# Shaping a nanobody against UPF0342 protein RBAM_010030

The target is the UPF0342 protein RBAM_010030 from Bacillus velezensis. The site on it is almost entirely helical, a surface where glutamines and charged side chains mix with methionines and other hydrophobic residues.

Target sequence: MAVHFYDAAYDLEKALRNSDEYSRLRGLYDQVNADESAKRMFDNFRNVQLQLQQKQMSGEEITQEEVEQAQKTVALVQQHELISQLMEAEQRMSMLIGELNKIIMKPLEELYGSQQ

Starting nanobody: EVQLVESGGRLVRTGGSLRLSCAASGFTSGIYQSGWFRQAPGKEREVVAAINNLLGRTWHADSVKGRFTISRDNAKNTVYLQMNSLKPEDTAVYYCAADTSVQLFSPGFSYWGQGTQVTVSS

In silico complex, binder last:
Amino acid sequence: MAVHFYDAAYDLEKALRNSDEYSRLRGLYDQVNADESAKRMFDNFRNVQLQLQQKQMSGEEITQEEVEQAQKTVALVQQHELISQLMEAEQRMSMLIGELNKIIMKPLEELYGSQQ
Amino acid sequence: EVQLVESGGRLVRTGGSLRLSCAASGFTSGIYQSGWFRQAPGKEREVVAAINNLLGRTWHADSVKGRFTISRDNAKNTVYLQMNSLKPEDTAVYYCAADTSVQLFSPGFSYWGQGTQVTVSS
Repeated sequence: MAVHFYDAAYDLEKALRNSDEYSRLRGLYDQVNADESAKRMFDNFRNVQLQLQQKQMSGEEITQEEVEQAQKTVALVQQHELISQLMEAEQRMSMLIGELNKIIMKPLEELYGSQQ
Repeated sequence: EVQLVESGGRLVRTGGSLRLSCAASGFTSGIYQSGWFRQAPGKEREVVAAINNLLGRTWHADSVKGRFTISRDNAKNTVYLQMNSLKPEDTAVYYCAADTSVQLFSPGFSYWGQGTQVTVSS
């Protein structure tokens, strides 16, 4: 049989979908979106973060003033318990995704990553 | 030249404390997330703690929560891991990592230090 890495990738997607990390993230996301006040606060914060992401993807540097504005928005929305828990779950998921990517990249990093 | 340099790893007795440092240099863009990872002999590397400078949040693995604290000194461009109540199972090589992306679910940490050995004896 030839290499079946696409089948393995879809198995990984299924495992992620069934993980405790995803279940917690999905549950908190649904709870925030079901609370009109929480949803409004979270959407406002998310829009700020998306604007910074779009700026960086276009090759522009994010200014210190923009970082400070985002941090002030975060400080405000983190006072809401559901939003704080959702952001914590998002960070945990982000860490998991990063680790999975590191595993996927190991063969290439082993081949090219010894340059010093 | 982009570098992350860990320091502070050493031999320490059970119940002791240790502070690891990670100095970043050569970065032309901001570092928006930093993390500490560890790898014990014969085990997979695992995340210990992370700090997101953009979101102002820290995260700690359950196995170290309440004992380890990640922090950052922006003026020194340095990230710390304060390790208290150390146990033999904390023995590992500790790695610092950095991410320059503001993407919510980025591919992960692209920059890594060389590691510093922490050994906890009974």

All structures and outcomes here are computed rather than measured, with each mutation judged from a predicted interface. Residues are numbered sequentially along each chain, without an antibody numbering scheme. Each trial begins from the best design so far, called the parent sequence.

## The CDR2 and CDR3 loops

What happens when R57Y in CDR2 is paired with Q103E in CDR3? Predicted binding is about the same, so the parent sequence stays. The binder's R57 hydrogen-bonds to target Q78 and S84 and rests against M87. Tyrosine keeps the contact with target M87, reaches F45 and V74, and bonds to Q49 instead. Binder E103 only grazes target Q53, against which the glutamine was packed. The pose also shifts, bringing binder Y32 onto target Q49 but breaking the salt bridge from binder E44 to target K106. The gains and losses may simply cancel.

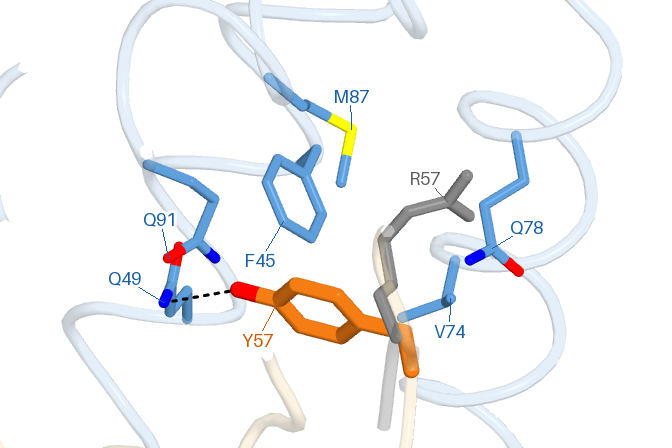
R57Y, with the old binder laid onto the new pose, showing the old side chain in gray, the new one in orange and target F45, Q49, V74, Q78, M87 and Q91 in blue. These views use one predicted model apiece and draw its polar contacts as dashes; the text follows the consensus of the predictions, so the two can differ.

How does the design respond to F105S in CDR3? It is predicted to bind far more weakly, and the mutation is dropped. The binder's F105 lies against target M93 and S94, whereas the serine variant cannot be placed reliably on the target. Aromatic rings pack well against methionine, and a small polar side chain probably leaves that surface uncovered.

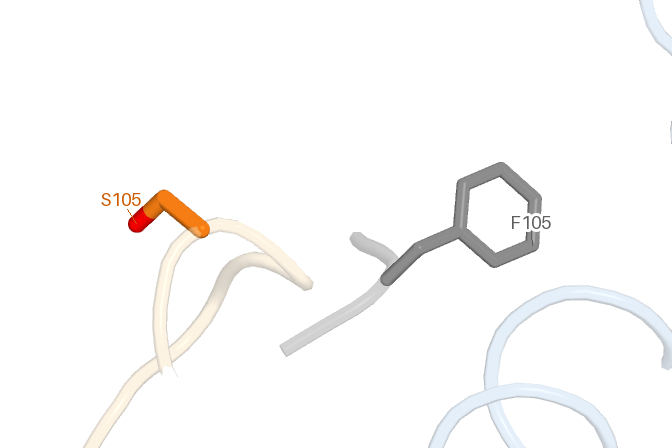
F105S, with the old binder laid onto the new pose.

What about Q103A and P107D together, both in CDR3? The pair is predicted to be harmless but brings no real gain, and it is not kept. Alanine still sits against target Q53, suggesting that this contact needs little of the glutamine side chain. The backbone hydrogen bond from binder P107 to target N101 disappears, and the aspartate only brushes target G98, N101 and K102. Other contacts rearrange, and a new hydrogen bond from binder N52 to target Q91 may offset the losses.

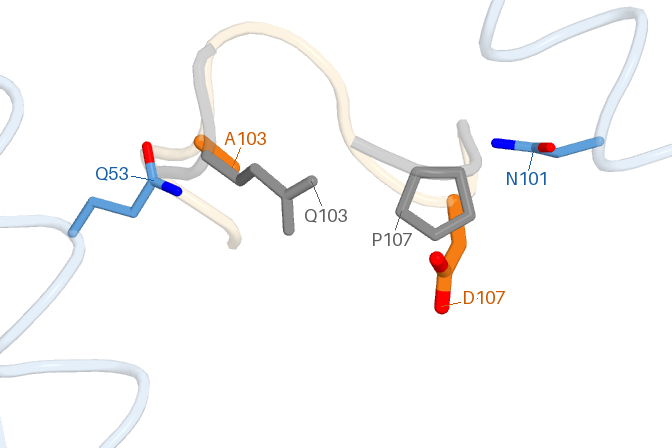
P107D and Q103A, with target Q53 and N101.

## CDR1 and the nearby helix

What does G30N do in CDR1? Predicted binding is stronger, and this variant becomes the parent sequence. The glycine has no consistent contact with the target, and the asparagine makes only glancing ones with target I62 and V67. These hardly explain the gain. Replacing a flexible glycine might steady the loop, though that is a guess.

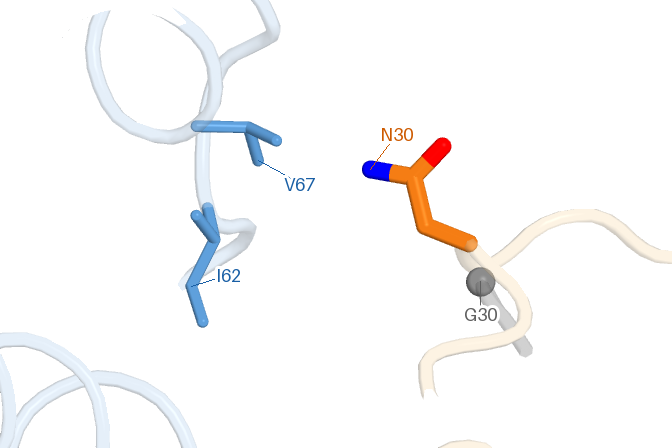
G30N, with target I62 and V67.

And if N53Q lengthens a CDR2 side chain by one carbon? The variant performs about equally in silico, so N53 stays. Either residue hydrogen-bonds to target Q71 through the backbone, which may be why side-chain length matters little. A few bonds come and go elsewhere, with no evident net effect.

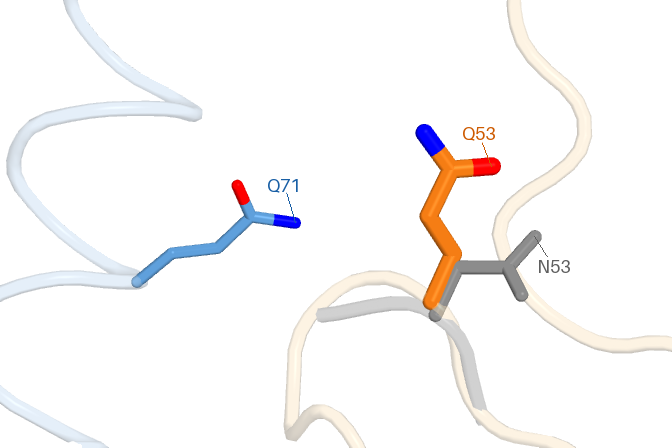
N53Q, with target Q71.

## Along the stretch from target V74 to N101

How does R57I in CDR2 fare alongside P107V in CDR3? The pair is predicted to bind far worse and is discarded. In the parent sequence, binder R57 bonds to target Q78 and lies across M87 and E88, while the backbone of binder P107 bonds to target N101. The variant has no dependable pose to compare with this. Both new side chains branch close to the backbone and might disturb their loops, but neither mutation can be blamed alone, and both positions tolerate other replacements in earlier trials.

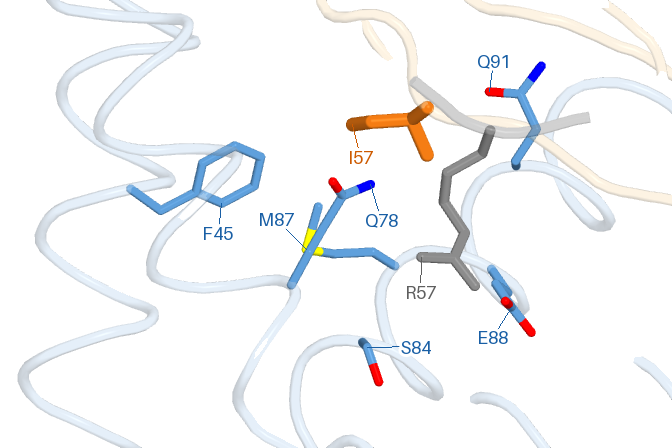
R57I, with target F45, Q78, S84, M87, E88 and Q91.

What follows when L55Q and W59D make CDR2 more polar? The design is predicted to bind slightly more tightly, and both mutations join G30N in the parent sequence. Binder L55 touches target F45 and V74; glutamine touches V74 and M87 and preserves the backbone bond to Q78. Binder D59 keeps the tryptophan's contacts with target R92 and M95 and adds a salt bridge to that arginine, although binder K65 now puts a positive charge near it too. The new charge pair is chemically attractive, but this trial cannot divide the credit between the mutations.

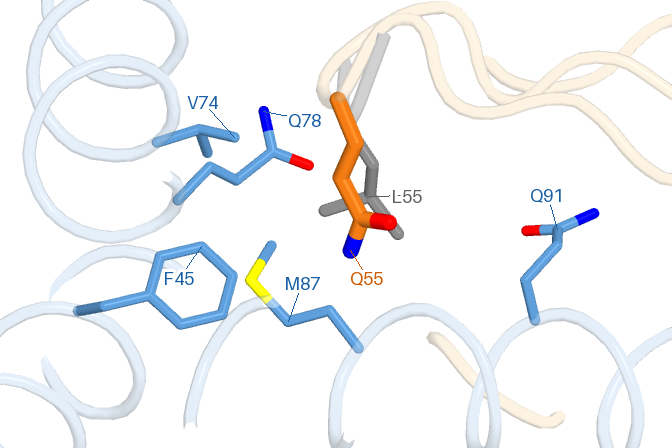
L55Q, with target F45, V74, Q78, M87 and Q91.

What is the effect of G56N, another glycine-to-asparagine mutation, this time in CDR2? It is predicted to be harmful, and the glycine stays. G56 has no lasting target contact, and the asparagine merely skims target Q78. Next door, binder Q55 loses both its packing against target V74 and its backbone bond to Q78, and new salt bridges elsewhere apparently fail to compensate. Glycine may allow a backbone shape that holds its neighbor in place.

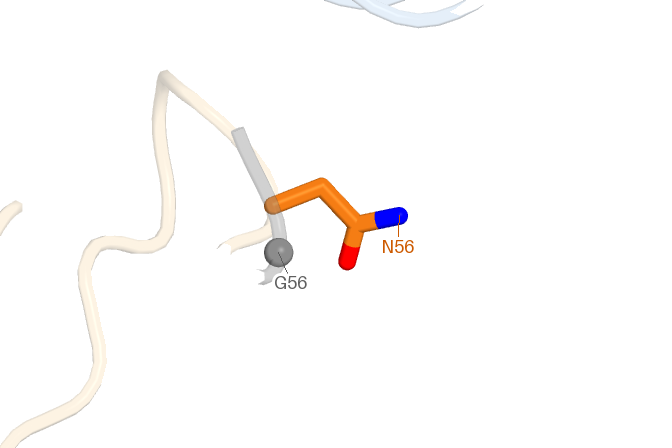
G56N in close-up.

What if Q55K brings a positive charge to this loop? Predicted binding is much weaker, so the parent sequence is unchanged. The binder's Q55 fits against target V74 and M87 with its backbone bonded to Q78, but no trustworthy pose emerges with lysine. A likely reason is the cost of burying a charge beside those hydrophobic side chains.

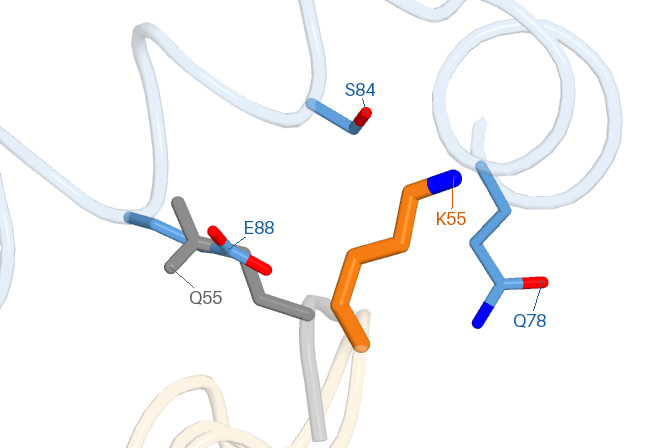
Q55K, with the old binder laid onto the new pose and target Q78, S84 and E88 drawn.

## CDR3 beside target E90 and S94

How does L104H perform? It underperforms badly in silico and is set aside. The binder's L104 packs against target E90 and makes a backbone hydrogen bond to S94. With histidine, the placement of the nanobody becomes uncertain. A flat, polar ring may be a poor match for the space that leucine fills.

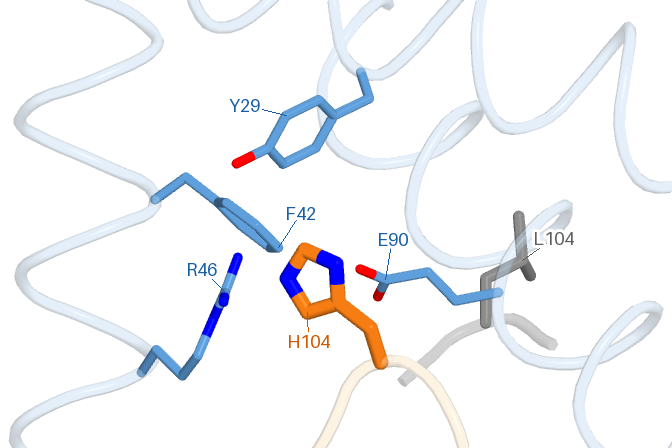
L104H, with the old binder laid onto the new pose and target Y29, F42, R46 and E90 drawn.

And L104K, with its long, positively charged side chain? This variant is also predicted to bind far more weakly, and leucine stays. Lysine could in principle pair with target E90, but the prediction settles on no reliable complex. Leucine probably uses the nonpolar part of that glutamate, so an acidic neighbor need not call for a basic partner.

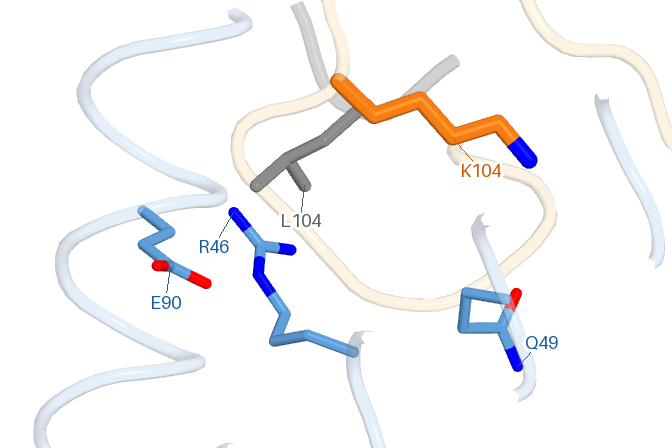
L104K, with target R46, Q49 and E90.

Where does the smaller side chain of L104S lead? Predicted binding is again far weaker, with no credible pose, and the mutation is rejected. Serine is unlikely to cause crowding, so excess size cannot explain all three results. Each replacement is more polar than leucine, which suggests that this position needs hydrophobic packing, perhaps to hold the backbone near target S94.

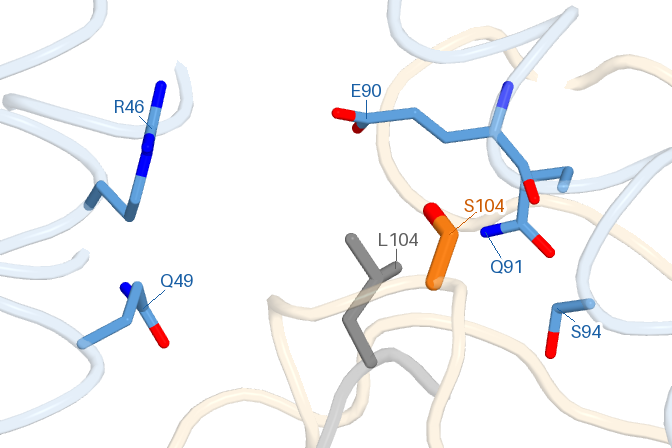
L104S, with target R46, Q49, E90, Q91 and S94.

## CDR2 around target M87

What happens if Q55L restores the original leucine while binder D59 remains? The design is predicted to bind worse, so Q55 is retained. Leucine keeps the backbone bond to target Q78 but leans on F45 in place of V74 and M87. Binder R57 also loses its bond to target Q78, and binder E44 its salt bridge to target K106, though other framework contacts form. This comparison isolates position 55 and suggests that glutamine contributes to the earlier paired gain. Its neutral, polar side chain seems to suit this mixed surface better than either leucine or lysine.

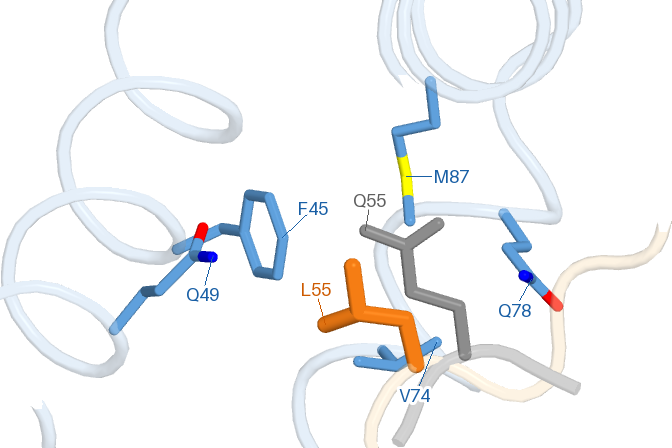
Q55L, with target F45, Q49, V74, Q78 and M87.

What does R57Q do on its own? The variant outperforms the parent sequence in silico and replaces it. Arginine hydrogen-bonds to target Q78 and the backbone of S84, and packs against Q78, M87 and E88. Glutamine gives up those bonds and settles against target M87, E88 and Q91. Elsewhere, binder Y32 now meets target I62, binder Q55 reaches target F45, and binder D59 touches target Q91. The shorter, neutral side chain may let the nanobody seat more closely, outweighing the lost hydrogen bonds.

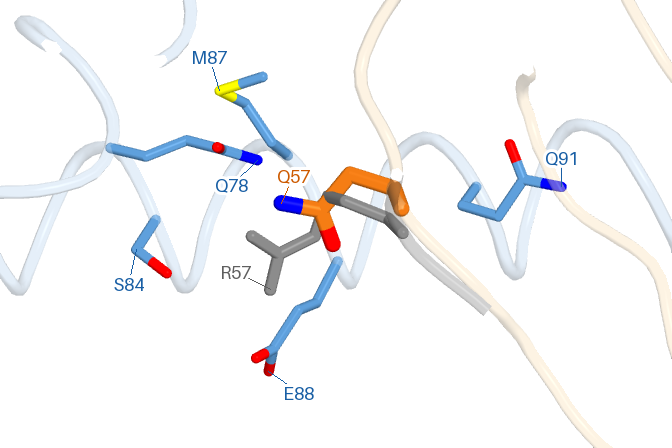
R57Q, with target Q78, S84, M87, E88 and Q91.

## The whole interface

The best design carries G30N, L55Q, R57Q and W59D. It is predicted to bind far better than the starting nanobody, with moderate confidence in the modelled interface.

Final sequence: EVQLVESGGRLVRTGGSLRLSCAASGFTSNIYQSGWFRQAPGKEREVVAAINNLQGQTDHADSVKGRFTISRDNAKNTVYLQMNSLKPEDTAVYYCAADTSVQLFSPGFSYWGQGTQVTVSS

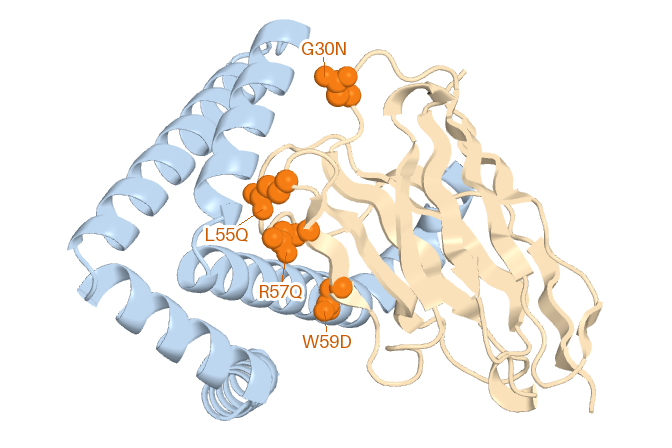
The final complex, with the target in pale blue, the binder in pale orange and side chains that differ from the start as orange spheres.

In CDR3, the predictions favor hydrophobic side chains at binder L104 and F105, against target E90, M93 and S94. Every polar replacement tried there is predicted to be very harmful, while position 103 appears tolerant. In CDR1, they favor asparagine over glycine at 30, for reasons the contacts leave unclear.

In CDR2, they favor neutral glutamines at binder positions 55 and 57 around target M87, with glycine between them. Binder D59 offers a fitting charge for target R92, although its own benefit is unproven. The framework adds modelled support, untested by mutation, with binder V47 on target M95 and salt bridges from binder E44 and D62 to target K106 and R92 respectively. The predictions argue against lysine or a return to leucine at 55, asparagine at 56, and the combination of R57I with P107V.